Q: The target is endoribonuclease L-PSP from Actinomycetota: MRDRAQHIAGRAMTDIVRSAPEIGYLSPQSFAELGISQTVTAGGTVYVSGIAPLTPEFDVVGPDLAEQLRFVLDVLDRSLVAAGTDRTRLVAWTIYARDLTALSGCLPMLRDWVGEHRPASTWIGAAGFIHPAQLIELTATAVI

The starting antibody Fv, numbered sequentially along each chain, is: VH: QVQLQQWGAGLLKPSETLSLTCGVYGEVFILVYWSWVRQPPGKRLEWIGEIDQEGSTNYHPSLKSRVTISLDMSKNQFSLNLTSVTAADTAVYFCARRLLPIGGGLHPWGQGTLVTVSS VL: DIQMTQSPSFVSASVGDRVTITCRASQGIDSYLAWYQQKPGKAPKLVIYAADKLKSGVPSRFSGSGSGTEFTLTISSLQPEDFATYYCQHNYDSISFGQGTKLEIK

Folding the sequences together gives this model.
């Protein structure tokens, strides 16, 4: 895209843009209080903080993995759009799950979400998350 | 989904120690404070103090010399002790969870315990 | 110590009315303000946090606004269940509550 190419070309290699947009997930105030950004853009690369299946009040969105994963994927999409990119520009993600066998049952959802734009992918079994009922968390890297 | 229920003795004589316990039910977010708030009859809510999951406490300066808040992780309970009570300590006492990342809002609350200090 | 002053102390209103309650802080508290609803014999219930964020499950007729020292709670069309006492609370560097606003049926 011409605007994207001009934007990248006009930016210093050391520019860092930190963001916590209002997208129906944790509030900008919550991110500030946690000492993190939702996204950081540097050198045309977008780094997405780990997305947890939490309401703005830090309760889990639901008890089951598919519900939690759907929420996390929806937030990832909105995070990428807010950072000026989209899911077709996703380069890599790491999916942390409490139960990797259960995660494998969600493969159709993951395949449908990425379509032909398959990221470099890592799955990690996790012993715990910030919320005890949380089953999954996803972090991602994309390009503008 | 977190629920708080509280218990303890509601009738005290002057100079006794107020002792209340709050049970935490359901799974909890780990970036929280466990708080006590009281409401004297017909008056505003008054924050007493709080404790985090590492045992660090913060108390209202006017009560600091008499208050102890404790946490028992093995029972998922936290407690309030207020020593040397007087009639001025008569109030409904509430436990509540304070969520740090949402600007420190209090949710949920326990059902409340009326504590009366007789004359 | 940051003092919280609510106005008015008392509101008499009818179902369907629009009501605005004001909370003033004695010094700046950014957006570290919450609003609670309390009915007789019950614990307070969180309505608004961070000055303008509606707690999940609270009806959309409730809204909050303000920053710094001046804050408002608005109920756009009163319902019978909204008659209660309302408190503001800051949590900027300590915690204190306003004196309350009692909302009664006219």
């Amino acid at each position: 895209m011409r605007d994207r190419a001009q934007h990248i070309a006009g930016r210093a290699m050391t520019d860092i843009v930190r963001s916590a947009p209002e997208i129906g997930y944790l509030s900008p105030q919550s991110f500030a209080e946690l000492g993190i950004s939702q996204t950081v853009t540097a050198g045309g690369t977008v780094y997405v903080s780990g997305i947890a299946p939490l309401t703005p009040e830090f309760d889990v969105v639901g008890p089951d993995l598919a519900e939690q994963l759907r929420f996390v994927l929806d937030v990832l999409d909105r995070s990428l759009v807010a950072a000026g990119t989209d899911r077709t520009r996703l380069v890599a993600w790491t999916i942390y799950a409490r139960d990797l066998t259960a995660l494998s049952g969600c493969l159709p959802m993951l395949r449908d979400w990425v379509g032909e734009h398959r990221p470099a992918s890592t799955w990690i079994g996790a012993a715990g998350f910030i919320h005890p009922a949380q089953l999954i968390e996803l972090t991602a890297t994309a390009v503008i | 989904q977190v629920q708080l229920q509280q218990w303890g003795a509601g009738l005290l004589k002057p100079s006794e120690t107020l002792s209340l316990t709050c049970g935490v039910y359901g799974e909890v977010f780990i970036l929280v404070y466990w708080s006590w708030v009281r409401q004297p009859p017909g008056k505003r809510l008054e924050w007493i103090g709080e404790i985090d999951q590492e045992g660090s406490t913060n108390y209202h300066p006017s009560l600091k010399s008499r208050v102890t808040i404790s946490l028992d992780m093995s029972k998922n309970q936290f407690s309030l002790n207020l020593t040397s009570v007087t009639a001025a300590d008569t109030a409904v006492y509430f436990c509540a969870r304070r969520l740090l990342p949402i600007g420190g809002g209090l949710h949920p609350w326990g059902q409340g315990t009326l504590v009366t200090v007789s004359s | 110590d940051i003092q919280m002053t609510q106005s008015p102390s008392f509101v008499s209103a009818s179902v369907g009315d629009r009501v605005t309650i004001t909370c003033r802080a004695s010094q700046g508290i950014d957006s570290y303000l919450a609003w609670y609803q309390q009915k007789p014999g019950k614990a307070p219930k969180l309505v608004i946090y961070a000055a303008d964020k509606l707690k999940s499950g609270v009806p959309s007729r409730f809204s909050g606004s303000g920053s710094g020292t001046e804050f408002t709670l608005t109920i756009s069309s009163l319902q019978p269940e909204d008659f209660a006492t309302y408190y503001c609370q800051h949590n900027y560097d300590s915690i204190s509550f306003g004196q309350g606003t009692k909302l009664e049926i006219k």

All structures here, and all verdicts on whether binding rises, falls or holds, are computed rather than measured.

Is light-chain S56A favourable or unfavourable for binding?

A: Favourable, by prediction, and it is carried forward. In CDR-L2, Ala56 gives up serine's side-chain hydrogen bond to target Glu57 but keeps the backbone one. Light-chain Tyr49 also loses its hydrogen bond to Glu57, while light-chain Lys55 gains a salt bridge to it, which may outweigh both losses.

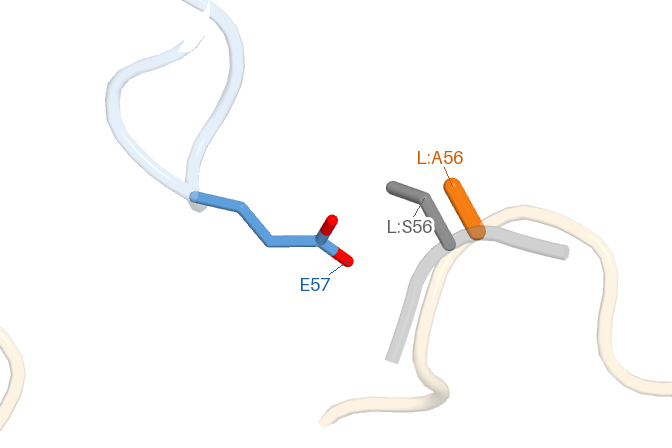
Light-chain S56A beside target Glu57, with the old side chain gray, the new one orange and the target blue. Throughout, dashed lines are the polar contacts of just the one model drawn; the discussion ignores those that don't recur across predictions.

Q: Do heavy-chain V28Y and F29P together affect binding?

A: They seem to: predicted binding improves, and both are kept. In CDR-H1, position 28 only grazes target His131 and Pro132, before and after. Phe29 lies against target Phe58 and Ile130, whereas Pro29 meets His131. Proline may stiffen the loop usefully, but neither substitution is tested alone.

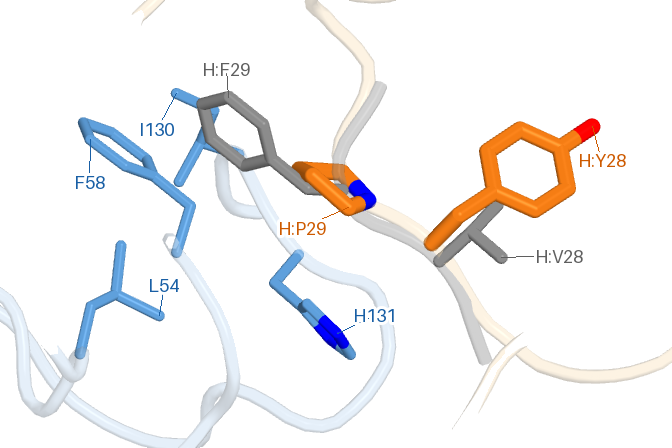
Heavy-chain V28Y and F29P with target Leu54, Phe58, Ile130 and His131.

Q: What consequence does heavy-chain L99F have?

A: Modelled binding becomes much weaker than in the best design so far. Leu99, in CDR-H3, only brushes target Glu57, and the mutant cannot be placed reliably on the target, so contacts offer no explanation.

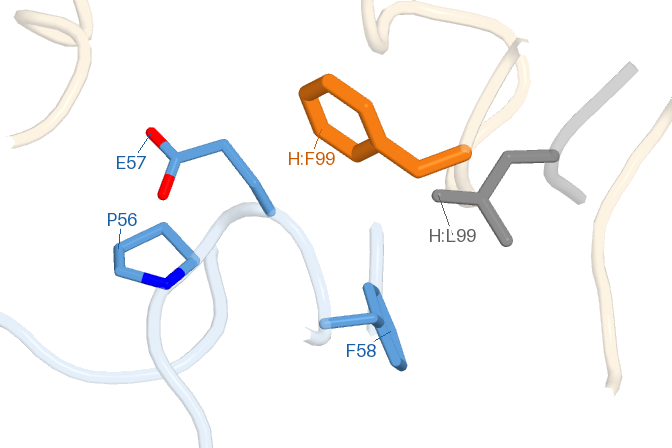
Heavy-chain L99F with target Pro56, Glu57 and Phe58.

Q: Which way do light-chain Y32R and Y49K shift affinity?

A: Downward; predicted affinity drops steeply. Tyr32 in CDR-L1 touches and hydrogen-bonds to target Glu33, and framework Tyr49 rests against target Glu57. The mutant has no dependable bound structure. Positive charges might seem suited to these glutamates, but one or both rings apparently matter more.

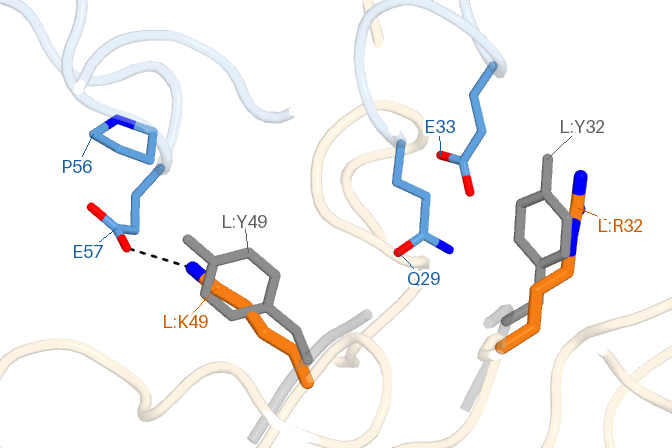
Light-chain Y32R and Y49K with target Gln29, Glu33, Pro56 and Glu57.

Q: Is heavy-chain G103R with light-chain K55R favourable or unfavourable?

A: Favourable in the prediction, and both join the best design so far. Gly103 in CDR-H3 hardly reaches target Glu33, while Arg103 forms a salt bridge with it and also lies against target Gln29. Light-chain Arg55 still touches target Glu57 but lacks lysine's salt bridge. That suggests heavy-chain Arg103 drives the gain, though it is not isolated.

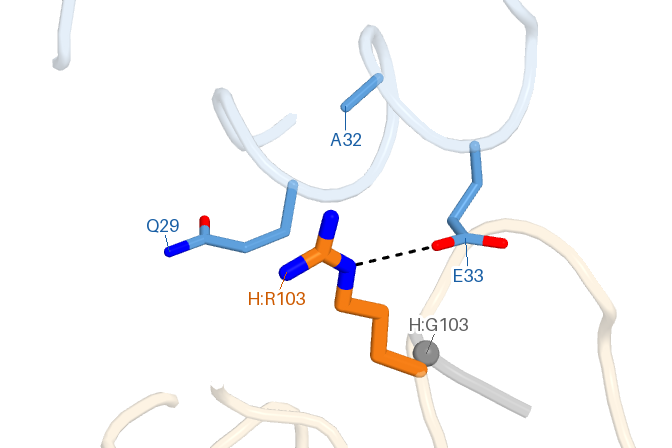
Heavy-chain G103R with target Gln29, Ala32 and Glu33.

Q: Does heavy-chain P101V affect binding?

A: It seems to: computed binding weakens, so proline stays. Valine preserves this CDR-H3 position's backbone hydrogen bond to target Ser30 and its contacts with Leu34 and Phe58. However, neighbouring heavy-chain Ile102 comes away from target Phe58, so proline's rigidity may hold the loop in shape.

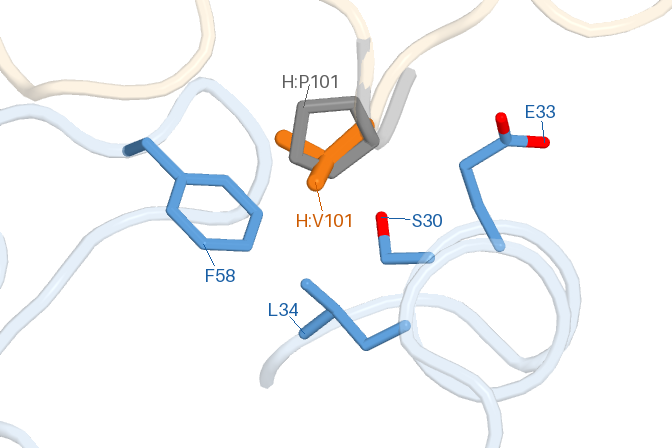
Heavy-chain P101V with target Ser30, Glu33, Leu34 and Phe58.

Q: What follows from heavy-chain I30V and R103Y with light-chain Y49H?

A: Binding is expected to become far weaker. Heavy-chain Val30 retains isoleucine's contacts with target Ile130, and light-chain His49 stays against target Glu57, adding a hydrogen bond. Heavy-chain Tyr103 touches target Gln29 but cannot replace the salt bridge to Glu33, and heavy-chain Pro101 loses its bond to target Ser30. A disturbed CDR-H3 is a plausible cause.

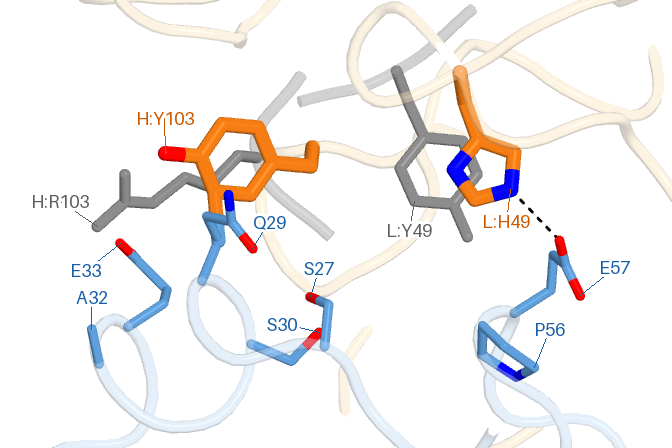
Heavy-chain R103Y and light-chain Y49H with target Gln29, Ser30, Glu33 and Glu57.

Q: In which direction do heavy-chain L31Y and L100V move affinity?

A: Sharply downward, by prediction. Leu31 in CDR-H1 skims target Leu34 and Ile130, and Leu100 in CDR-H3 skims target Glu33. No trustworthy pose emerges for the mutant, and such faint contacts do not explain the loss.

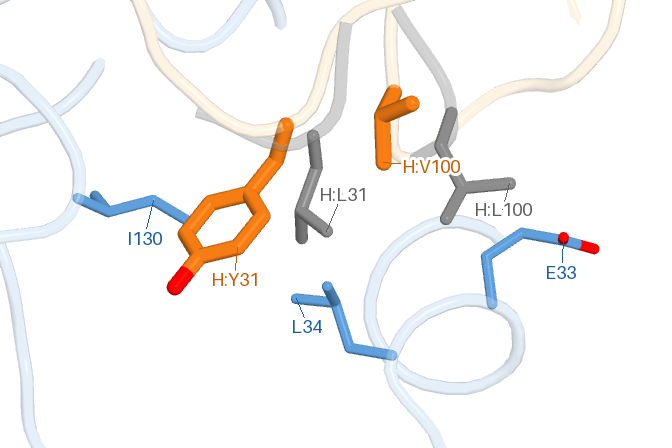
Heavy-chain L31Y and L100V laid onto the earlier design's pose, with target Glu33, Leu34 and Ile130.

Q: Are heavy-chain E27M and H107N with light-chain A50W favourable or unfavourable?

A: Favourable, as modelled, and all three carry forward. In CDR-H1, Glu27 meets target Pro132, while Met27 also covers Ala133, a nonpolar patch that should suit it. In CDR-L2, Ala50 has no stable contact, whereas the broad Trp50 ring lies on target Gln29 and Glu33. Heavy-chain position 107 makes no lasting contact either way. The gain comes despite light-chain Tyr32 losing its hydrogen bond to target Glu33.

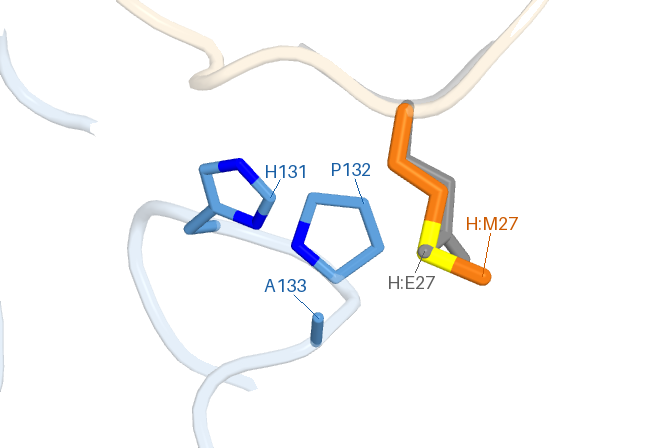
Heavy-chain E27M with target His131, Pro132 and Ala133.

Q: Does reverting two of those, through heavy-chain M27E and light-chain W50A, affect binding?

A: It appears to: predicted binding weakens. Heavy-chain Glu27 keeps target Pro132 but loses Ala133, and light-chain Ala50 lets go of target Gln29 and Glu33. At least one of the larger nonpolar residues therefore seems useful.

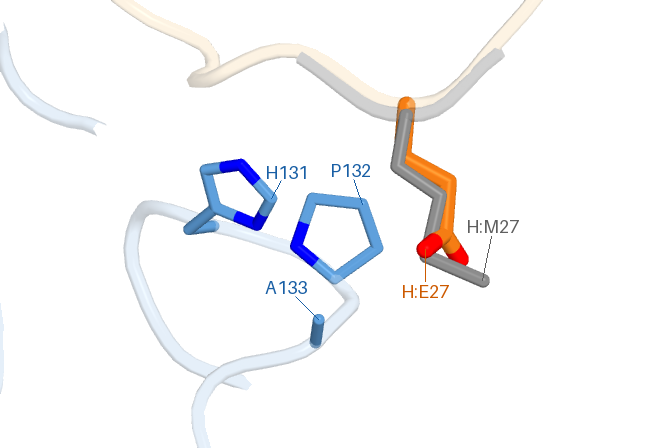
Heavy-chain M27E with target His131, Pro132 and Ala133.

Q: What happens with heavy-chain P101I and I102P plus light-chain W50A?

A: Computed binding becomes much weaker. Heavy-chain Ile101 keeps proline's packing but loses the backbone bond to target Ser30, and heavy-chain position 102 moves from target Phe58 to Pro56 and Glu57. The tryptophan's contacts vanish, as does the bond from light-chain Ala56 to target Glu57. No single substitution can be blamed.

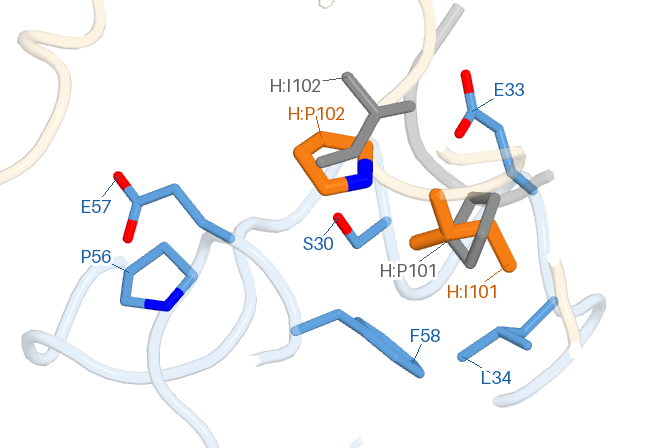
Heavy-chain P101I and I102P with target Ser30, Leu34, Pro56, Glu57 and Phe58.

Q: Which way does affinity go with heavy-chain M27V, I30L and R103I?

A: Downward; a large drop is predicted. On the heavy chain, Val27 touches target His131 and Pro132 but misses Ala133, while Leu30 keeps the contacts with target Ile130. Ile103 trades the salt bridge to target Glu33 for contact with Phe58, and Pro101 loses target Ser30 and Phe58. This echoes the R103Y mutant, hinting that arginine anchors the loop.

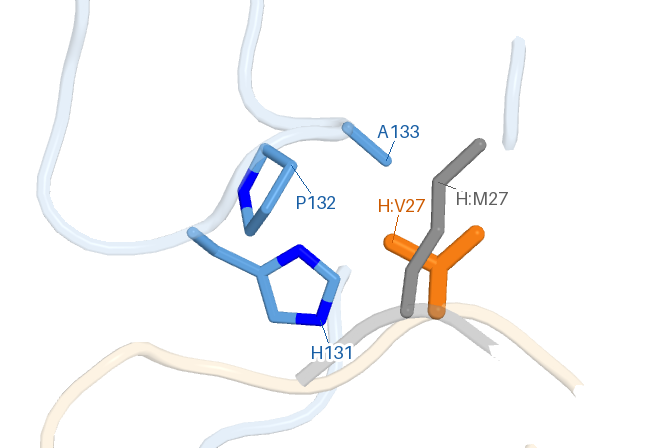
Heavy-chain M27V with target His131, Pro132 and Ala133.

Q: Is light-chain W50A alone favourable or unfavourable?

A: Unfavourable, the prediction says, so tryptophan stays. Alanine here touches target Gln29 but no longer Glu33. This isolates a contribution from light-chain Trp50, probably because its ring spans both residues on the target helix.

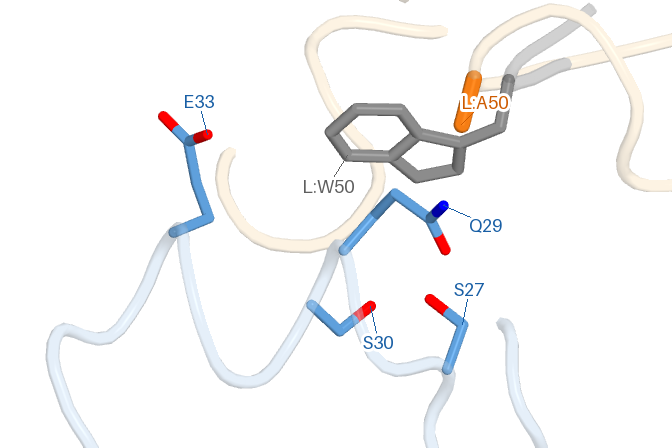
Light-chain W50A with target Ser27, Gln29, Ser30 and Glu33.

Q: Do heavy-chain P29M and L99F with light-chain R55K affect binding?

A: They seem to: modelled binding weakens greatly. Heavy-chain Phe99 gains contact with target Phe58, and light-chain position 55 only grazes target Glu57 either way. But CDR-H1 loosens: its Met29 loses target His131, its Met27 leaves target Pro132 and Ala133, and its Ile30 loses the backbone bond to target Ile130. Removing proline may contribute, although L99F already fares badly alone.

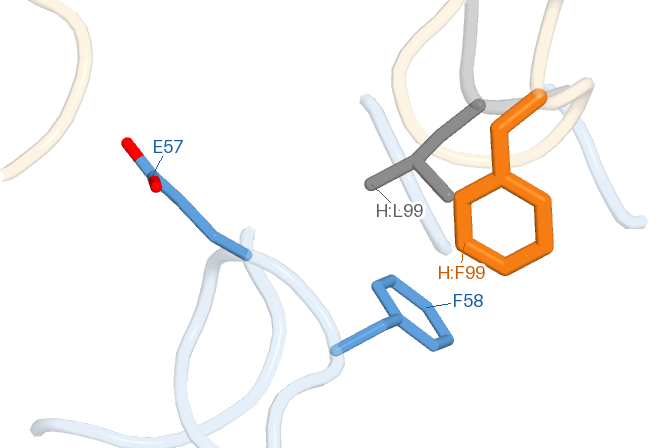
Heavy-chain L99F with target Glu57 and Phe58.

Q: What consequence does heavy-chain I30V have alongside light-chain Y49L and R55L?

A: Predicted binding becomes far weaker. Heavy-chain Val30 again holds target Ile130. On the light chain, Leu55, like arginine, scarcely meets target Glu57, but Leu49 forfeits tyrosine's packing and hydrogen bond there, and Trp50 slips off target Glu33. Losing the tyrosine is a likely but unisolated cause.

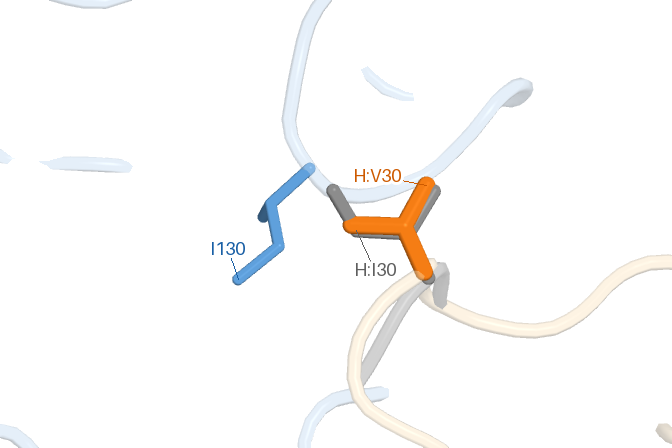
Heavy-chain I30V with target Ile130.

Q: Which design is best overall?

A: The one with heavy-chain E27M, V28Y, F29P, G103R and H107N and light-chain A50W, K55R and S56A. It is predicted to bind far better than the start, with a confidently modelled interface: VH: QVQLQQWGAGLLKPSETLSLTCGVYGMYPILVYWSWVRQPPGKRLEWIGEIDQEGSTNYHPSLKSRVTISLDMSKNQFSLNLTSVTAADTAVYFCARRLLPIRGGLNPWGQGTLVTVSS VL: DIQMTQSPSFVSASVGDRVTITCRASQGIDSYLAWYQQKPGKAPKLVIYWADKLRAGVPSRFSGSGSGTEFTLTISSLQPEDFATYYCQHNYDSISFGQGTKLEIK

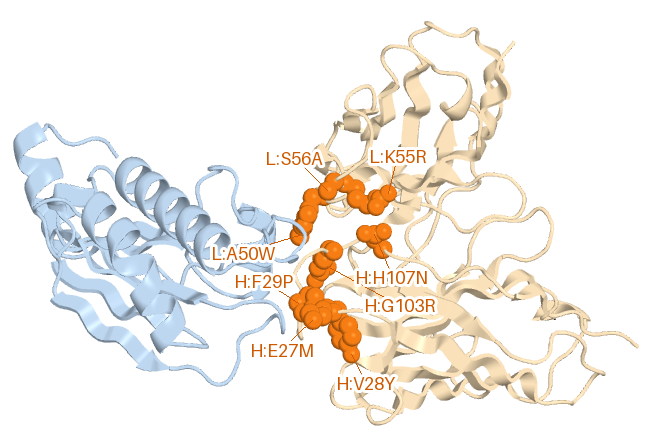
The final complex, with the target pale blue, the binder pale orange and side chains that differ from the start as orange spheres.

Q: What does this target want from a binder?

A: At the target helix bearing Gln29, Ser30, Glu33 and Leu34, the predictions favour a broad ring at light-chain Trp50, a rigid heavy-chain Pro101 and a positive heavy-chain Arg103. Only the first two are supported by single substitutions.

At target Glu57, they favour aromatic, hydrogen-bonding light-chain Tyr49 and small light-chain Ala56, which bonds through its backbone. Nonpolar heavy-chain Ile102 covers target Phe58, and light-chain Lys53 pairs with target Glu22. Along the target loop from Ile130 to Ala133, they favour nonpolar heavy-chain Met27, Pro29 and Ile30.

They argue against phenylalanine at heavy-chain position 99, valine at heavy-chain position 101 and alanine at light-chain position 50. Combined mutants also warn against replacing heavy-chain Arg103 with an uncharged residue, swapping light-chain Tyr32 and Tyr49 together for basic ones, or assuming that lightly contacting heavy-chain Leu31 and Leu100 are free to change.